# Reading a minibinder's interface with a RING-type protein

The target is a RING-type domain-containing protein from Palpitomonas bilix, and the binder is a helical minibinder of 87 residues. All structures and outcomes here come from a prediction model and may not reflect real binding.

Target sequence: MDGEKKRREETEKENAELQQKIEQLEAQLRSAFVLPDLDKQQSAIELQELEKKGYEMVKKIRQARERQVRREREAAETEKQCKICYANDASHALLPCGHFCVCEECLPHLRQCPICNGDFVDSNRIYQA

Starting design: MDLIEELKKAKTMDELISVAVKFYDYMKENPGSPEYKEIKYDFMQNQHQVGMRIIDEEDDEDERFRLNRFFRDMHRELYKELKRLGQ

Structure prediction before any mutation:
Amino acid sequence: MDGEKKRREETEKENAELQQKIEQLEAQLRSAFVLPDLDKQQSAIELQELEKKGYEMVKKIRQARERQVRREREAAETEKQCKICYANDASHALLPCGHFCVCEECLPHLRQCPICNGDFVDSNRIYQA
Amino acid sequence: MDLIEELKKAKTMDELISVAVKFYDYMKENPGSPEYKEIKYDFMQNQHQVGMRIIDEEDDEDERFRLNRFFRDMHRELYKELKRLGQ
Repeated sequence: MDGEKKRREETEKENAELQQKIEQLEAQLRSAFVLPDLDKQQSAIELQELEKKGYEMVKKIRQARERQVRREREAAETEKQCKICYANDASHALLPCGHFCVCEECLPHLRQCPICNGDFVDSNRIYQA
Repeated sequence: MDLIEELKKAKTMDELISVAVKFYDYMKENPGSPEYKEIKYDFMQNQHQVGMRIIDEEDDEDERFRLNRFFRDMHRELYKELKRLGQ
């Protein structure tokens, strides 16, 4: 039996299974975001249950968004820090690599770029608004 | 055999913290020389690299986030404490 034929058949089976899962997830997403036809309204209790589900969905989305915003903000603050002390914002870019990574206090003591580990021969102060 | 080589071997945040404490104690005994300023900056640069590696290797996104917050604060406080020692 040809080993290549067996590998190809296994790959094709995996692709079919993945495509089926993708289609199932797409159907679930479309169902989750389709609002009921409110012109064919149900009882007051059924409308209350739909409203409750709507609030729960919004709450989950809001929590996820807030978590992501916080993560992005902290990543941006980490990118701004001097990579030696973490106490000051970076104020200098190293040459020739161009990395903006070090504060004025740490610069005189730096021997290599903390991002790429390359030697540097000069630096430029970069003024930020 | 030095603390920077021990730092590079750290695989967890707890191991990194252990080395940082040893480094702080070592620096307390040797205040205020140009040689010890150079050693401080070498340690801080290596601690940045090791800390980022440990954080990046954590698969759980929530734990990676918590480790990053802790590491950032610990790294900054170590620098400030060494500076107070005249290092």

The starting design presents its third and fourth helices to the target. Helix 3 lies against the target's K83, I84 and Y86 and the stretch from C106 to P114. Helix 4 runs from the target's helical R71 across the loop bearing Y86 to E105. Each trial mutates the working design, the best binder so far, and is compared with it.

## Trial 1: Q to I at position 45, E to W at 61, H to W at 75

Were the binder to carry these mutations, how would it fare? Likely worse. The binder's Q45 and H75 hydrogen-bond to the target's backbone at Q112 and I84 respectively, while its E61 only grazes the target's R71. Isoleucine cannot make a side-chain hydrogen bond, and tryptophan may crowd histidine's site, but the variant has no reliable pose to check this against.

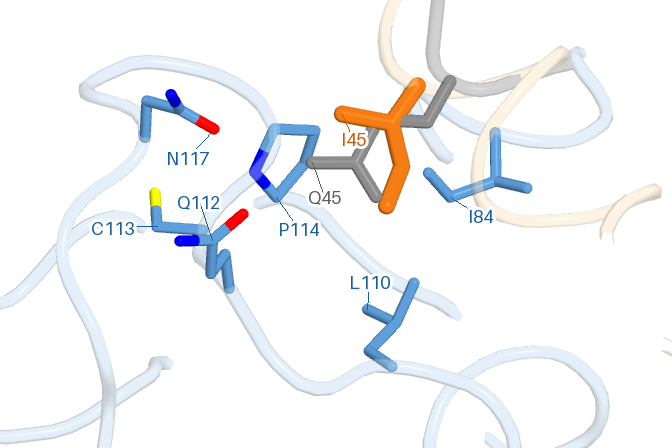
Q to I at position 45 near the target's I84 and Q112, with the old side chain gray, the new one orange and target residues blue. Dashes in these pictures mark polar contacts in a single prediction; the discussion ignores those that don't recur across predictions.

## Trial 2: Q to I at position 49, F to H at 71

How does the favourability of binding respond to this pair? It is predicted to go down. On helix 3, Q49 bonds to the backbone of the target's P114, and on helix 4, F71 rests against the target's Y86. The variant cannot be placed with confidence, and either the lost amide or the more polar ring could be responsible.

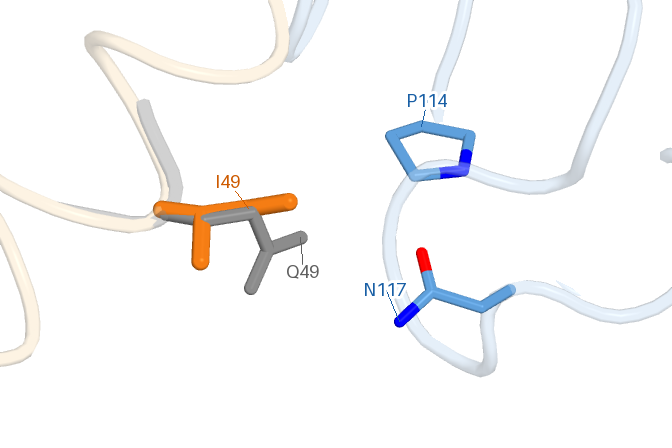
Q to I at position 49 near the target's P114 and N117, with the variant laid onto the earlier pose.

## Trial 3: I to V at position 17, E to Q at 38

In which direction do these mutations shift affinity? Likely upward, and both are carried forward. Position 17, in helix 2, has no lasting target contact before or after. Position 38, in helix 3, trades a salt bridge with the target's R111 for packing against it.

Elsewhere, the binder's R69 no longer sits near the target's like-charged R70, which may help, though its Q49 loses the bond to the target's P114. Neither mutation can be credited alone.

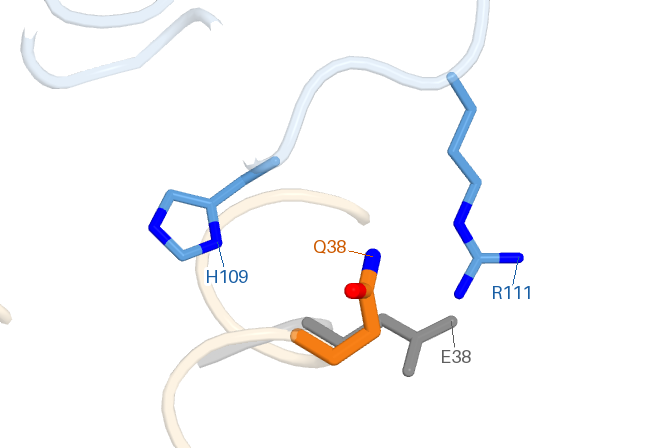
E to Q at position 38, with the target's H109 and R111.

## Trial 4: Q to E at position 45, H to I at 48, K to L at 83

Which way does affinity move here? Sharply downward in the prediction, with no dependable pose. The binder's Q45 donates a hydrogen bond to the target's Q112 backbone, its H48 bonds to the target's Y86, and its K83 forms a salt bridge with the target's E105. None of the replacements suits its predecessor's polar role, so the losses may add up.

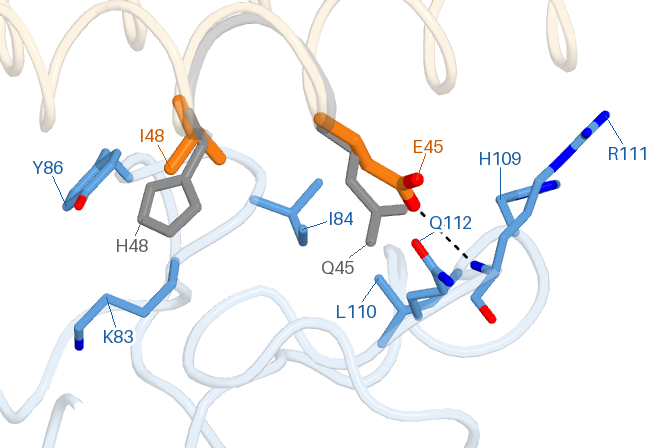
Q to E at position 45 and H to I at 48, near the target's K83, I84, Y86 and Q112.

## Trial 5: Q to E at position 49, D to L at 62, K to Y at 83

How would a binder with these changes compare? Likely far worse. In the working design, Q49 bonds to the target's N117, D62 has no stable partner, and K83 pairs with the target's E105. Tyrosine removes that charge pairing, as leucine did, but the accompanying mutations and an uncertain pose leave the cause open.

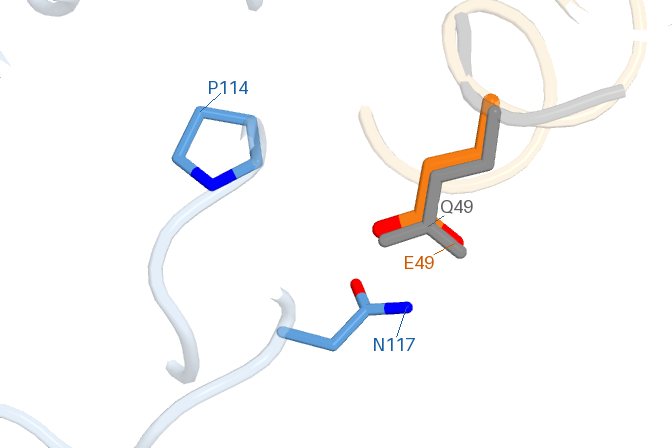
Q to E at position 49, with the target's P114 and N117.

## Trial 6: H to N at position 48

Does binding become more or less favourable? The model expects less. Like histidine, the binder's asparagine touches the target's K83 and Y86 and hydrogen-bonds to Y86. It even adds a bond to the target's K83 backbone, so the contacts do not explain the decline.

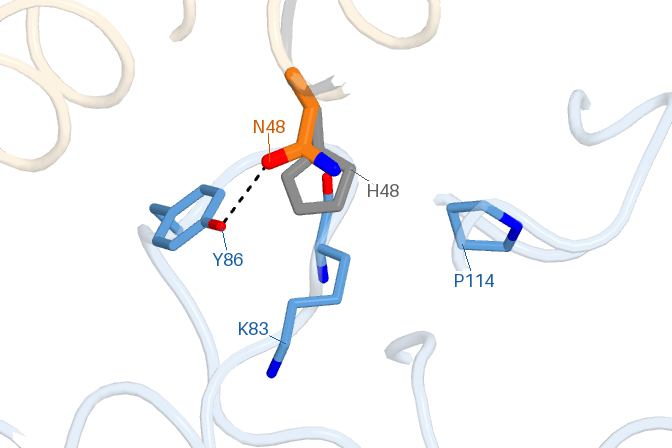
H to N at position 48 near the target's K83, Y86 and P114, with the old binder laid onto the new pose.

## Trial 7: R to L at position 72

Where does this mutation send affinity? Likely far downward. From helix 4, R72 hydrogen-bonds to the target's T78 and Q81 and lies against its Y86. Leucine is shorter and has no polar tip, and the model finds no convincing pose, suggesting that arginine's reach and bonding help anchor the helix.

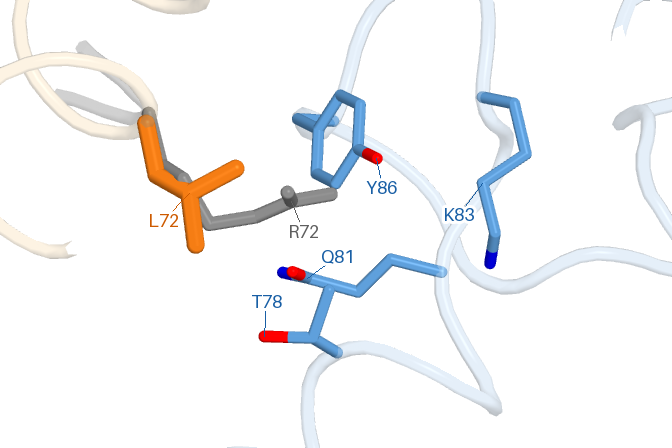
R to L at position 72, with the target's T78, Q81 and Y86.

## Trial 8: Y to D at position 41

Which direction does affinity take? Steeply downward, by prediction. The binder's Y41, on helix 3, nestles against the target's I84, C106 and H109. Aspartate probably leaves this patch unfilled and puts a charge against largely nonpolar surface, though its pose is too uncertain to tell.

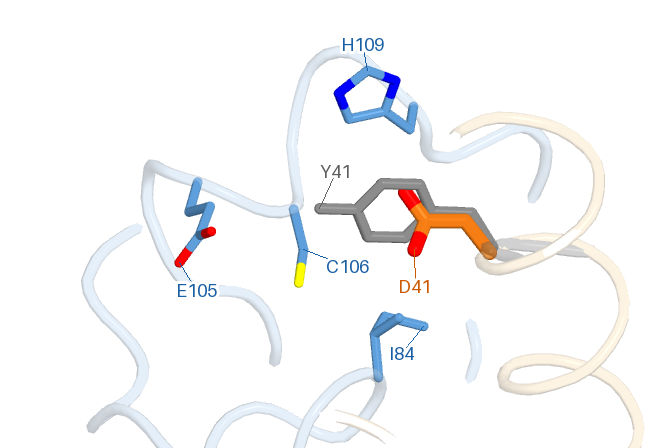
Y to D at position 41 near the target's I84, C106 and H109, with the variant laid onto the earlier pose.

## Trial 9: Q to A at position 45, D to P at 59, Y to F at 79

How would the binder fare with this set? Likely on par, so the working design stays. The binder's A45 gives up the target's I84 and Q112 to sit against P114. Its F79 loses the hydroxyl bond to the target's E105 but keeps C85 and C106 and adds I84. Position 59, in a loop, stays clear of the target. Gains and losses may cancel.

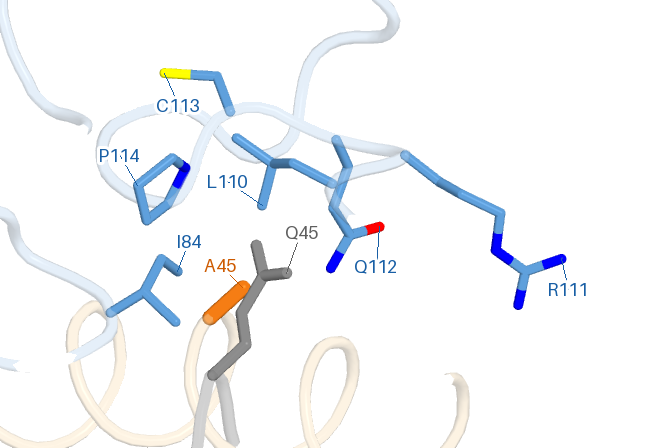
Q to A at position 45, with the target's I84, Q112 and P114.

## Trial 10: Q to A at position 45, H to N at 48, Q to S at 49

What happens to the favourability of binding? It is predicted to go up, and all three mutations are kept. Each now meets the target's P114: A45 packs against it, N48 bonds to its backbone while still holding the target's Y86, and S49 makes a backbone-to-backbone hydrogen bond in place of glutamine's bond to the target's N117. The binder's N46 and M52 also gain the target's Q112 and I115, respectively.

Smaller side chains plausibly let helix 3 settle closer to this loop. Since N48 alone was unfavourable, the benefit seems to depend on the combination.

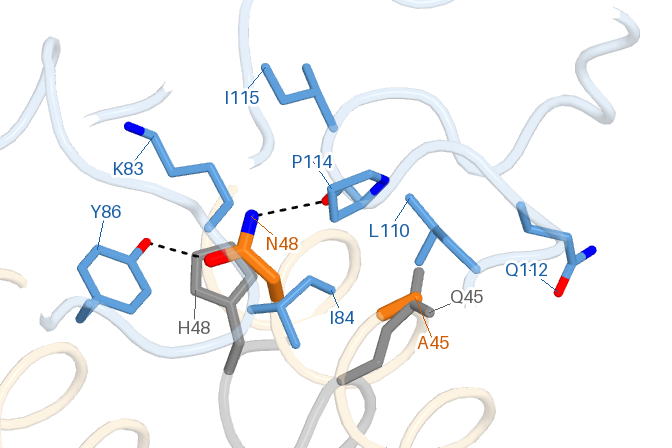
H to N at position 48 and Q to A at 45, near the target's Y86, P114 and I115.

## Trial 11: N to M at position 68

Which way does this shift affinity? Likely upward, and M68 joins the working design. Asparagine at this helix 4 position has no steady partner, whereas methionine reaches the target's A75 and T78. A flexible nonpolar chain seems well suited to their methyl groups. The binder's R72 also gains a salt bridge with the target's E74.

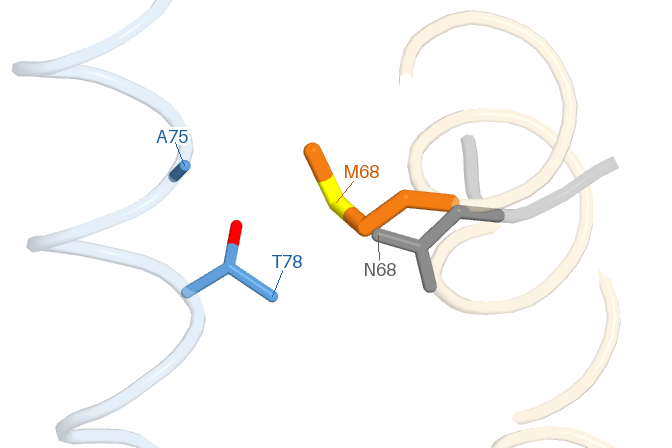
N to M at position 68, with the target's A75 and T78.

## Trial 12: A to Y at position 45, N to R at 48, F to L at 65

Where does affinity go with these mutations? Far downward in the model. The binder's Y45 spreads over the target's I84 and the loop from L110 to N117, and its R48 retains asparagine's hydrogen bonds. Yet L65 loses phenylalanine's packing on the target's R71 and E74.

The binder's Y41 also leaves the target's I84, and its S49 loses the backbone bond to P114. Bulk may be prying helix 3 away, although the loss at 65 could matter too.

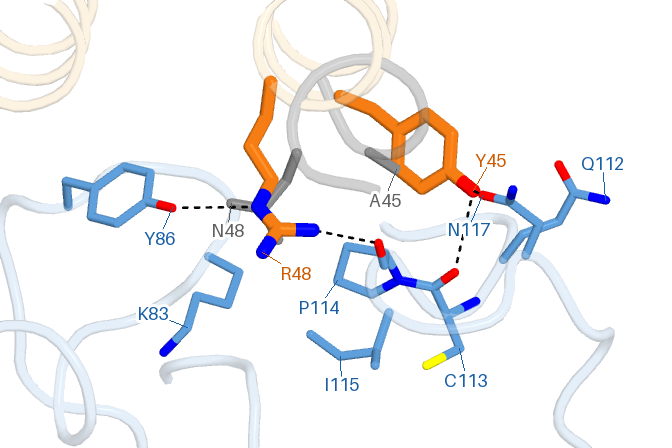
A to Y at position 45 and N to R at 48, near the target's Y86, C113 and P114.

## Trial 13: Y to Q at position 41, M to L at 68, Y to F at 79

How would this variant stand against the working design? Likely far worse, with no trustworthy pose. The binder's Y41 and Y79 both cover the target's I84 and C106, and its M68 covers A75 and T78. F79 was tolerated earlier, while removing the ring at 41 was not, so Q41 is the natural suspect. The shorter L68 may contribute.

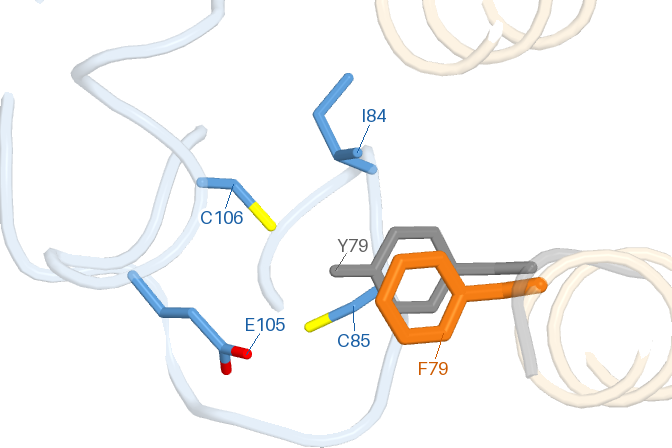
Y to F at position 79 near the target's I84, C85 and C106, with the variant laid onto the earlier pose.

## Trial 14: M to F at position 74, E to K at 81

How is the favourability of binding affected? It is predicted to stay about the same, and neither mutation is kept. Both positions lie on helix 4 but make no sustained target contact before or after, which probably explains why even a charge reversal passes unnoticed.

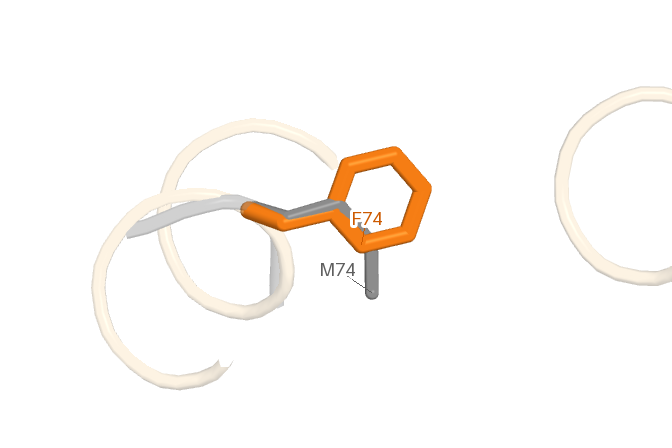
M to F at position 74, with no target residue close enough to draw.

## Trial 15: R to L at position 76

In which direction is affinity shifted? Likely downward. The binder's R76, on helix 4, lies against the target's Y86 and bonds to its backbone. Leucine touches the target's Y86 and A87 but cannot make that bond, and the binder's N46 loses its bond to the target's Q112. Nonpolar contact apparently does not make up the difference.

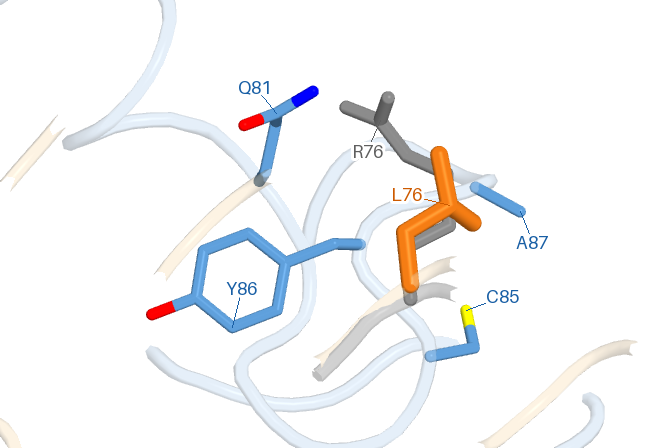
R to L at position 76, with the target's Y86 and A87.

## Trial 16: N to D at position 48, E to D at 61, R to V at 72

Which way does affinity move with this set? Downward, the model predicts. The binder's D48 keeps its bond to the target's Y86 but lacks the amide that donated to the P114 backbone. Its V72 still touches the target's Y86 but loses E74 and T78, while position 61 stays peripheral. The lost polar contacts are a plausible cause.

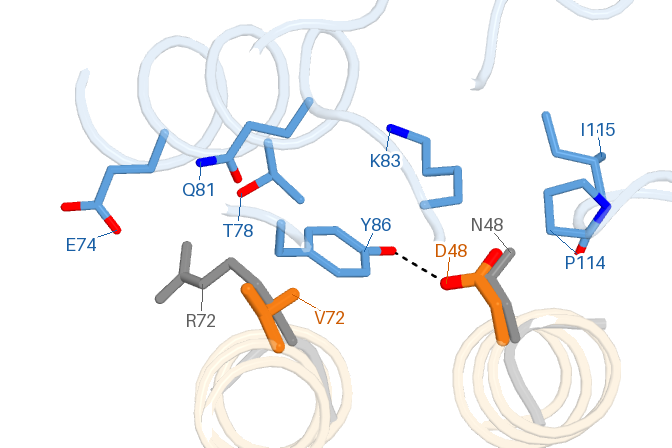
N to D at position 48 and R to V at 72, near the target's E74, T78, Y86 and P114.

## Trial 17: L to F at position 3

How would the binder fare with this mutation? Likely on par, so it is not adopted. Neither leucine nor phenylalanine at this helix 1 position holds a contact with the target.

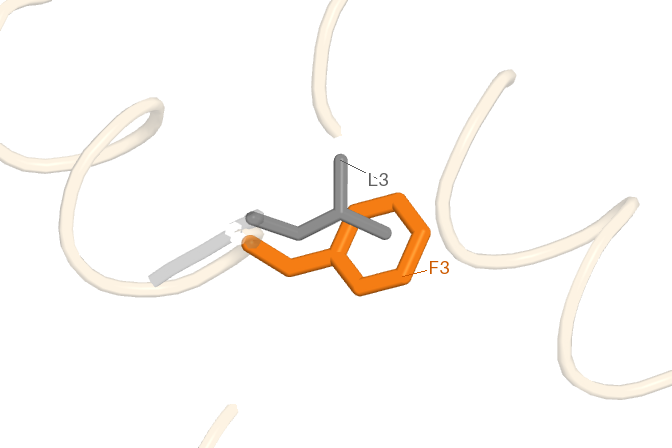
L to F at position 3, with the old binder laid onto the new pose and no target residue near enough to draw.

## What this target wants from a binder

The best design comes from trial 11 and carries V17, Q38, A45, N48, S49 and M68. It is predicted to bind far better than the starting design, with a confidently modelled interface.

Final design: MDLIEELKKAKTMDELVSVAVKFYDYMKENPGSPEYKQIKYDFMANQNSVGMRIIDEEDDEDERFRLMRFFRDMHRELYKELKRLGQ

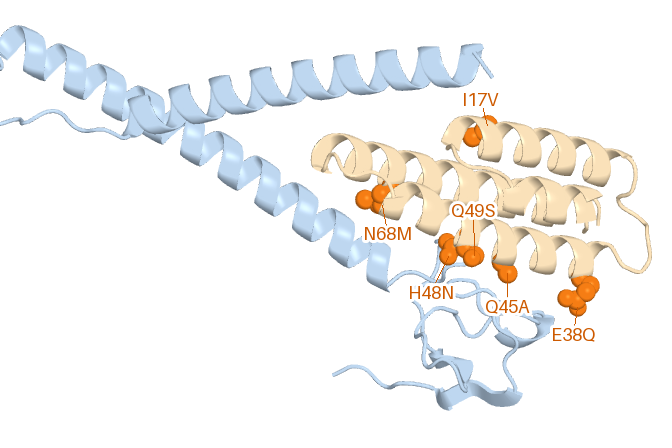
The final complex, with the target pale blue, the binder pale orange and side chains that differ from the start as orange spheres.

On the binder's helix 3, the predictions favor an aromatic ring at 41 against the target's I84, C106 and H109. They favor compact residues at 45, 48 and 49, taken together, beside the target's P114, with an amide at 48 linking that backbone to the target's Y86. A neutral glutamine serves at 38.

On helix 4, they favor methionine at 68 over the target's A75 and T78, and arginines at 72 and 76, which combine packing on the target's Y86 with polar bonds. The binder's F65, H75 and Y79 complete this face, though none was tested alone.

The predictions argue against small or polar replacements at 41, nonpolar replacements for those arginines and, less certainly, bulk at 45 and 48 or loss of the binder's K83. A side chain that touches more of the target is no improvement if its neighbours lose their fit.